Interviewer: What surface does this nanobody cover on its target, an HTH OST-type domain-containing protein from Mesorhizobium sp.?

Designer: It spans one face of a helix, a nearby loop and a strand leading into the tail, an area rich in lysine and arginine. All structures and outcomes here come from computer prediction, with nothing measured experimentally.

Interviewer: The target sequence is: MGFRSQPLPWRSSLTSPRPLQEAASLLRRAIAHAAIRDGWALIGEVELQLVRIGPDFDPRGYGVDSLLELVRRTRKFDVDLRDDTGPRLRLKRKASKQSGSADN

The starting nanobody is: QVQLVETGGGLVQPGGSLKLSCAASGSISSNYDGGWYRQAPGKQRELVATMFSDGFIYSEDSVKGRFTISRDNAKNTVYLQMNSLKPEDTAVYYCNADVYGRTNVDYWGQGTQVTVSS

Predicted starting complex, target first:
Amino acid sequence: MGFRSQPLPWRSSLTSPRPLQEAASLLRRAIAHAAIRDGWALIGEVELQLVRIGPDFDPRGYGVDSLLELVRRTRKFDVDLRDDTGPRLRLKRKASKQSGSADN
Amino acid sequence: QVQLVETGGGLVQPGGSLKLSCAASGSISSNYDGGWYRQAPGKQRELVATMFSDGFIYSEDSVKGRFTISRDNAKNTVYLQMNSLKPEDTAVYYCNADVYGRTNVDYWGQGTQVTVSS
């Protein structure tokens, strides 16, 4: 049984920013593998998993300067800023049917 | 404008099964994350399972192995197969479509009651 790597289709170096939906997909997979504490993953743990998933991962390819800004730009994650551990992430919770659809 | 309609709720005995459907109408592409949430009386709404637009599936630990989410893009319908139901699964189940676009737009269904009686 052989292992196969698929590095080329997603390693393309484009001059225009890569789509944020792709970033959201990578981030979800990274969070799924990161160590979870109290329902949250530390941003450093997520970054380690991103490097495992895609060794050429770089937020600048998505038009931003940092992983945290990339996370925020996707709008698919909750971010909790903490002085003691640094930022932590989770899949966005939609705990109530708020009139968020009123964000016309 | 998108409307989500849940069907398939009802009363079932512990150990039983139900299949929920969430049909989306209107101008919706397949480029959305389709999810199921539930809310028991007196509790906050909680995520049950999501099928993301890239096909990745997330399920809460309490339902893993018992609930299966699937999708039929031709019908714009997301399903939740619920097996081995327990009284603690009793809740109103809501579907959600989180549409990718210029602005993120969440659509929610009206909810369907699932009651698991001992």

Numbering runs sequentially along each chain, with no antibody scheme. Each round mutates the incumbent, the best design so far. What does F52G + Y100→P + D106→N do in the nanobody?

Designer: It scores below the starting design. In CDR2, F52 rests against target R28 and L91. In CDR3, Y100 hydrogen-bonds to target R28, and D106 forms a salt bridge with target K94. The variant gives up aromatic rings and a charge together, and its placement is too uncertain to separate their effects.

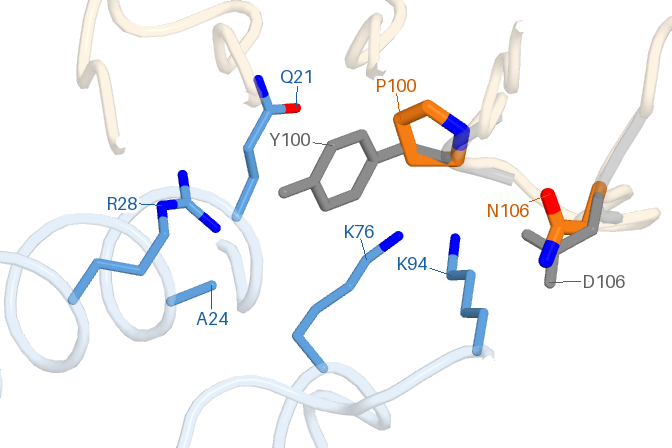
Y100→P and D106→N near target Q21, R28, K76 and K94, with old side chains gray, new ones orange and target residues blue. Throughout, dashed lines are the polar contacts of just the one model drawn; the discussion ignores those that don't recur across predictions.

Interviewer: What about D54→R + D98→S?

Designer: The modelled interface deteriorates sharply. D54 in CDR2 pairs with target R28 and hydrogen-bonds to S25, while D98 in CDR3 pairs with target K76 and K94. No dependable pose emerges, but arginine would face a like charge, and serine cannot form salt bridges.

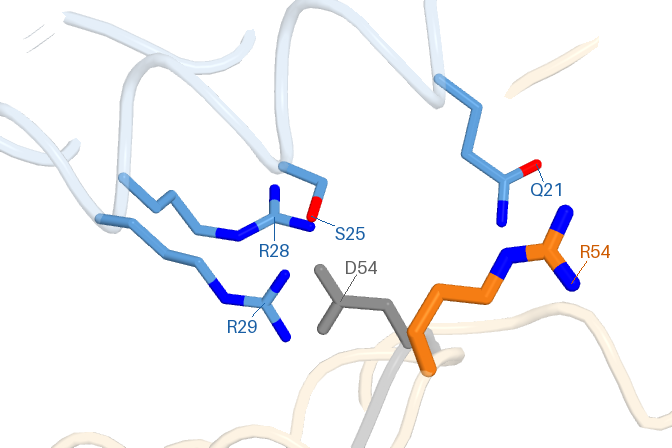
D54→R beside target S25, R28 and R29.

Interviewer: And N31→A + F52→Q?

Designer: That is predicted to weaken binding. N31 in CDR1 hydrogen-bonds to target Q21, which alanine's side chain cannot do. Glutamine at 52 would offer target L91 less nonpolar surface. Either might matter, since the new contacts are unresolved.

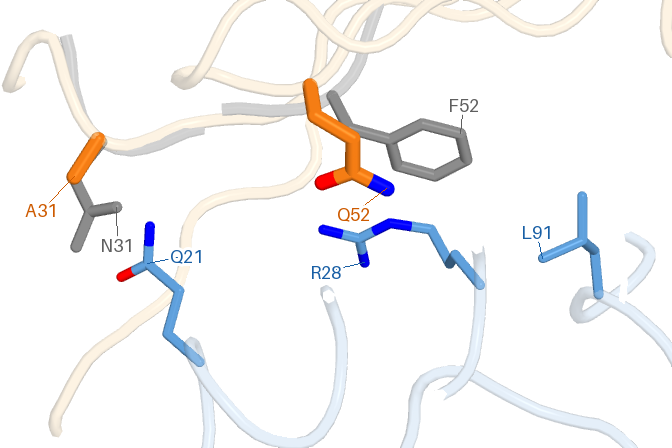
F52→Q and N31→A with target Q21, R28 and L91.

Interviewer: How does N31→H + D106→F fare?

Designer: It scores far below the incumbent and has no reliable placement. Histidine might still hydrogen-bond to target Q21, but phenylalanine cannot replace the charge pairing between D106 and target K94.

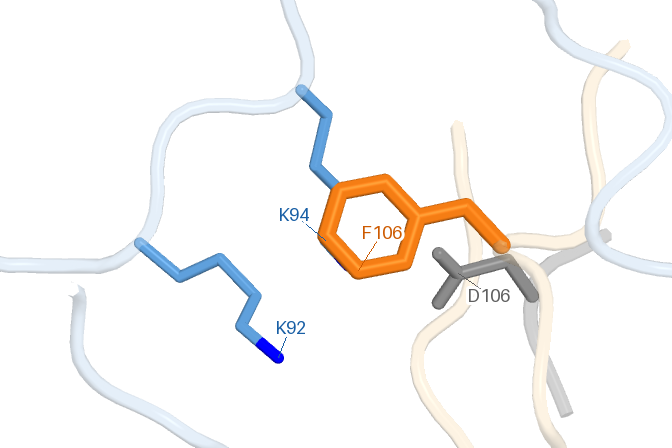
D106→F near target K92 and K94.

Interviewer: What happens with Y58→L + D106→T?

Designer: The modelled interface deteriorates badly. Y58 in CDR2 lies against target L91. Leucine keeps a hydrophobic character with a different shape, and threonine removes the charge facing target K94. Both are possible costs, though the prediction settles on no clear arrangement.

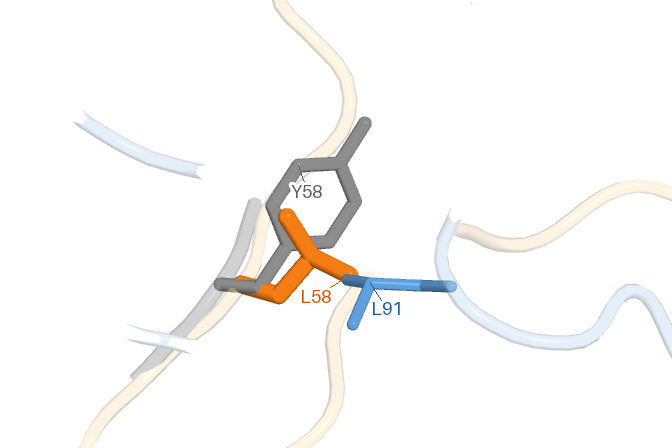
Y58→L next to target L91.

Interviewer: And Y58→G + Y100→L?

Designer: This pair scores below the incumbent. Glycine leaves no side chain to cover target L91. Leucine lacks the hydroxyl of Y100, which touches target Q21 and K76 and bonds to R28. With the pose uncertain, the blame cannot be divided.

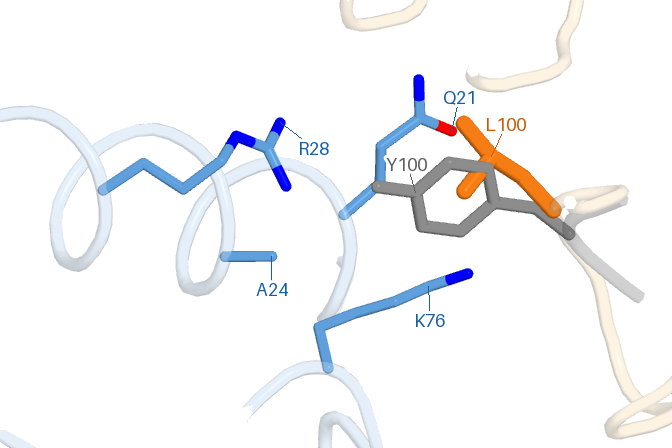
Y100→L among target Q21, A24, R28 and K76.

Interviewer: What comes of F52→Y + Y100→P + T103→I?

Designer: It scores far above the starting design and becomes the incumbent. Y52 keeps the ring contact with target R28 and L91. P100 only grazes target Q21, and CDR3 position 103 goes from brushing target R75 to having no lasting contact. The pose shifts, and the nanobody's N31 and S53 lose their hydrogen bonds to Q21.

These contacts don't explain the gain. Tyrosine's hydroxyl may suit the polar surroundings, or proline may reshape CDR3, but neither is isolated. Proline also appears in the first round, so its value may depend on the accompanying mutations.

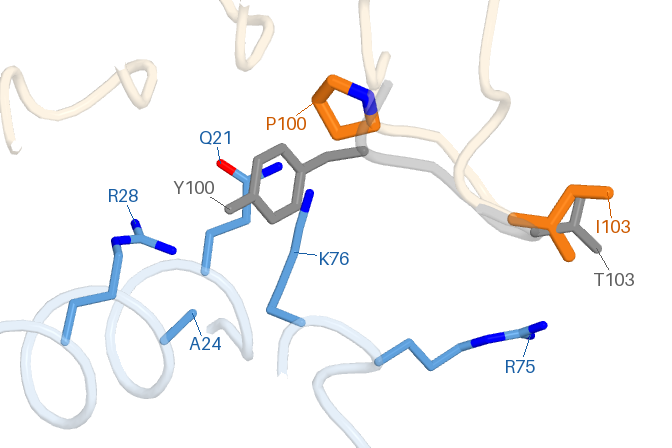
Y100→P and T103→I with target Q21, R28, R75 and K76.

Interviewer: From there, what does Y52→L + D98→G do?

Designer: It is predicted to weaken binding greatly. Leucine removes the flat ring against target R28 and L91, and glycine removes the acid between target K76 and K94. Both losses are plausible causes, with no trustworthy pose to distinguish them.

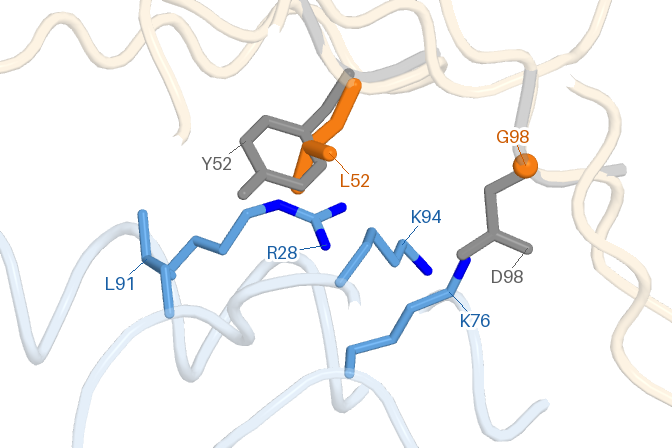
Y52→L and D98→G with target R28, K76, L91 and K94.

Interviewer: How about S53→L + D54→G?

Designer: That scores well below the incumbent, and its position on the target is unclear. S53 in CDR2 now only skims target Q21, whereas D54 still bonds to target S25 and R28. I suspect the missing aspartate, although leucine could also crowd the helix.

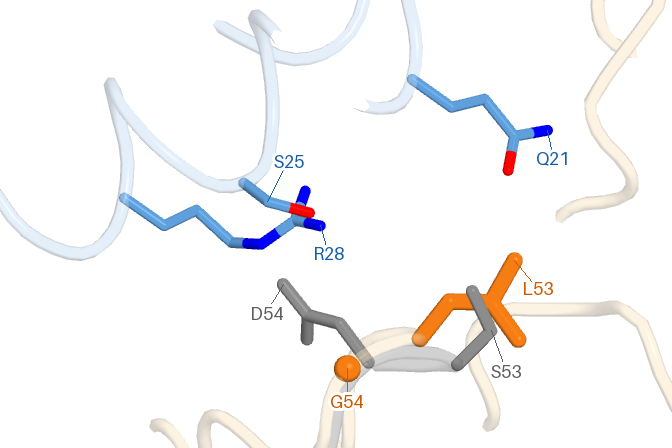
D54→G and S53→L near target Q21, S25 and R28.

Interviewer: And F56→I + P100→T + N104→Y?

Designer: The modelled interface deteriorates markedly. F56 in CDR2 now lies against target R28 and A32, a fit that branched isoleucine may not reproduce. P100 has little contact, and N104 in CDR3 only brushes target T74 and K76. Where the replacements sit is uncertain, so no single cause stands out.

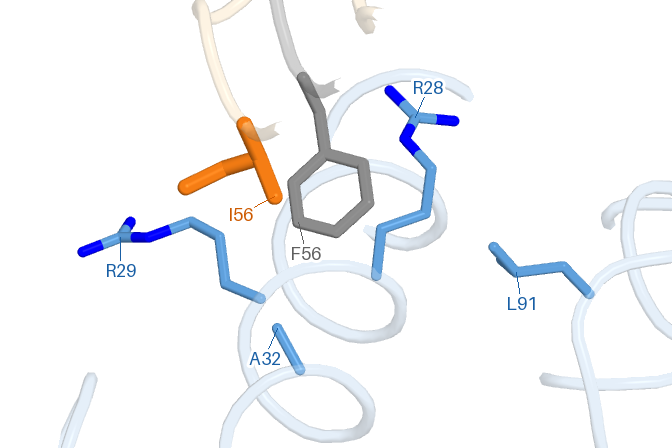
F56→I with target R28, R29, A32 and L91.

Interviewer: What is the result of Y52→F + D54→S + N96→G?

Designer: It scores far below the incumbent, without a convincing pose. Phenylalanine restores the original ring facing target R28 and L91. Serine can hydrogen-bond but cannot balance the charge of R28. N96 in CDR3 hardly reaches target K94, though glycine could loosen the loop's base. This says little about the hydroxyl at 52 alone.

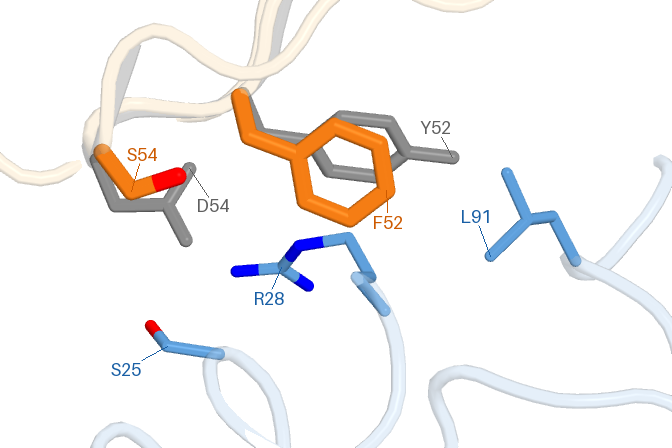
Y52→F and D54→S beside target S25, R28 and L91.

Interviewer: What about N31→H + D106→N?

Designer: Binding is predicted to weaken substantially. N31 has only a faint contact with target Q21 to lose. Asparagine at 106 keeps roughly the shape of aspartate without its charge, which points toward the salt bridge with target K94. That remains an inference, because two residues change and the pose is unreliable.

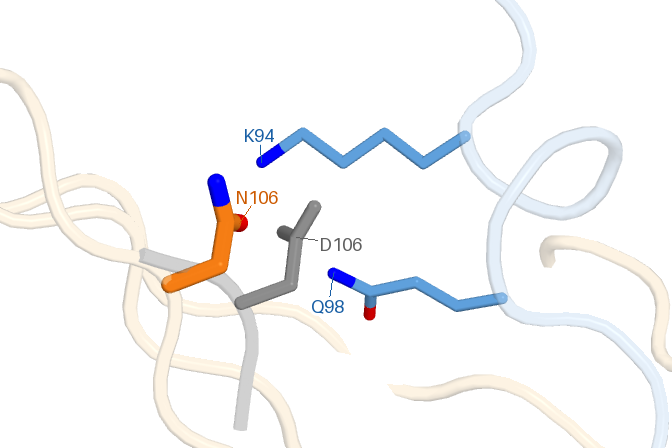
D106→N near target K94 and Q98.

Interviewer: And N31→H + P100→S + D106→E?

Designer: This scores below the incumbent. S100 gains a hydrogen bond to target K76, but H31 makes no steady contact and the nanobody's Y52 loses touch with target L91. E106 keeps the negative charge yet loses target K94, merely grazing D103 in the target's tail. That suggests side-chain length matters at 106 as well as charge.

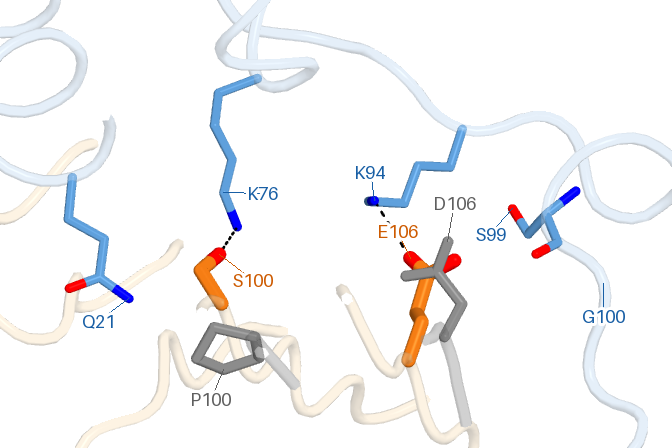
D106→E and P100→S with target Q21, K76 and K94.

Interviewer: How does D33→Y + F56→Y turn out?

Designer: The modelled interface deteriorates steeply. D33 in CDR1 forms a salt bridge with target K76, which tyrosine cannot maintain. At 56 the ring survives, but adds a hydroxyl near target R28 and A32. Lost charge seems the simpler explanation, though the complex is too poorly defined to confirm it.

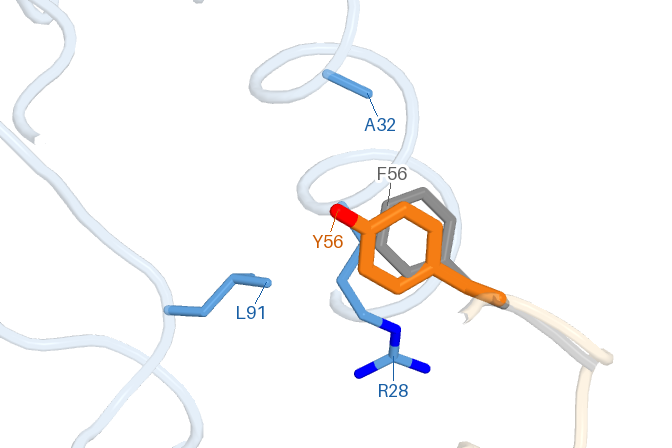
F56→Y beside target R28, A32 and L91.

Interviewer: What does N31→G + D54→W do?

Designer: It scores far below the incumbent and finds no clear docking position. Glycine gives up little contact with target Q21. Tryptophan puts a bulky neutral ring where aspartate bonds to target S25 and R28. Positive, tiny, polar and aromatic replacements at 54 all accompany large drops, consistent with a need for the acid.

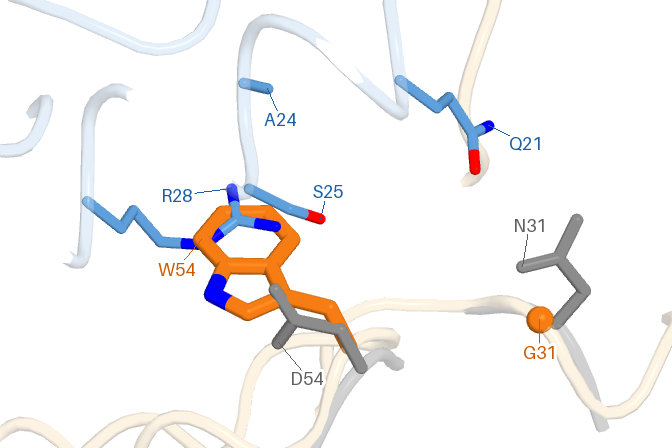
D54→W and N31→G with target Q21, A24, S25 and R28.

Interviewer: And N96→R + D98→W + P100→E?

Designer: That is predicted to weaken binding severely. Arginine brings positive charge near target K94, while tryptophan removes the acid pairing with K76 and K94. Glutamate at 100, near target Q21, does not rescue the combination. The new contacts cannot be read with confidence.

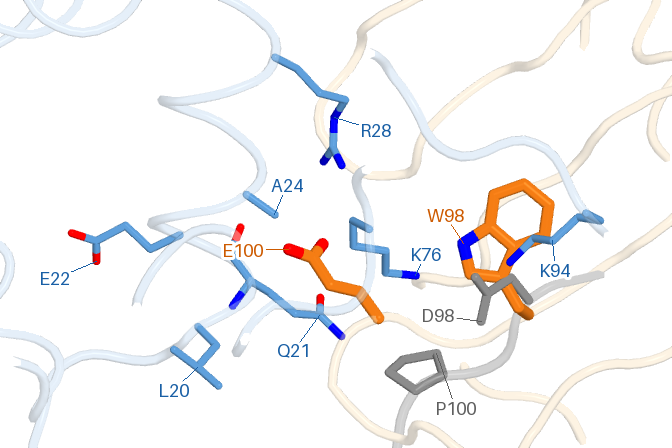
D98→W and P100→E near target Q21, R28, K76 and K94.

Interviewer: What happens with P100→N + Y107→V?

Designer: The modelled interface improves, making this the new incumbent. Where proline only grazes target Q21, N100 rests against it and hydrogen-bonds to target K76. Position 107 in CDR3 makes no steady contact before or after. Asparagine is the likelier contributor, though valine could act indirectly. Serine at 100 also reaches K76 in a losing combination, so that bond alone guarantees nothing.

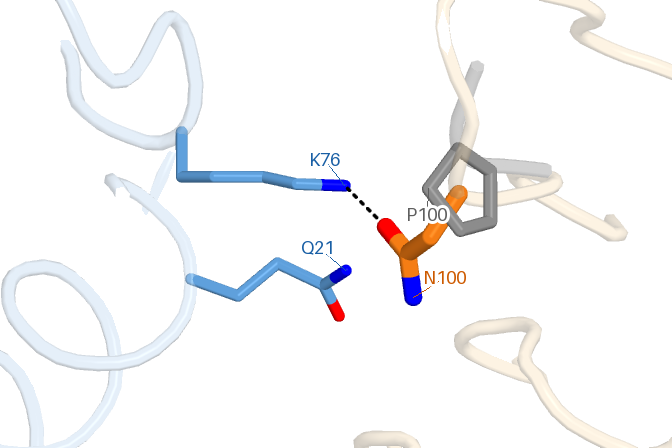
P100→N with target Q21 and K76.

Interviewer: Which design is best overall?

Designer: That one, carrying F52→Y + Y100→N + T103→I + Y107→V relative to the start. It scores far above the starting design, and its predicted interface is moderately confident.

Its sequence is: QVQLVETGGGLVQPGGSLKLSCAASGSISSNYDGGWYRQAPGKQRELVATMYSDGFIYSEDSVKGRFTISRDNAKNTVYLQMNSLKPEDTAVYYCNADVNGRINVDVWGQGTQVTVSS

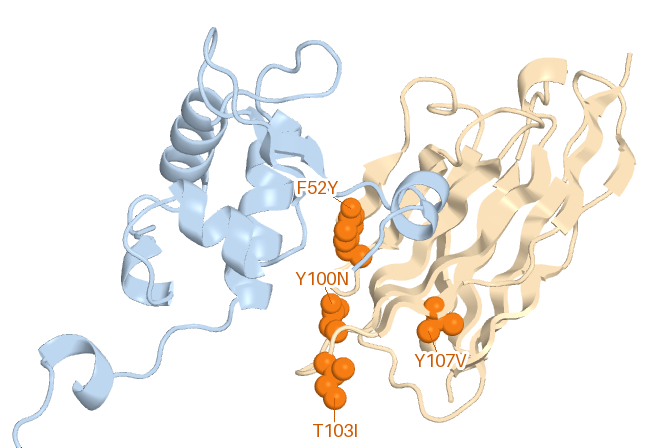
The whole final complex, with the target pale blue, the nanobody pale orange and side chains that differ from the start as orange spheres.

Interviewer: What does this target want from a binder?

Designer: The predictions favor acids placed against its positive residues: the nanobody's D33 at target K76, D54 at R28, D98 between K76 and K94, D106 at K94, and framework E60 at R93. They also favor aromatic cover from CDR2, with Y52 against target R28 and L91, F56 against R28 and A32, and Y58 against L91 while bonding to R93. At 100, asparagine suits target Q21 and K76. The unmutated framework adds Y37 and W108 at target K94, L47 at R93 and R45 at S96.

The predictions argue against neutralizing or reversing the aspartates, lengthening D106 or removing the CDR2 rings. Every round changes several residues, so these are patterns across combinations. The most consistent is to keep short acidic side chains at 54, 98 and 106, with aromatic rings at 52, 56 and 58.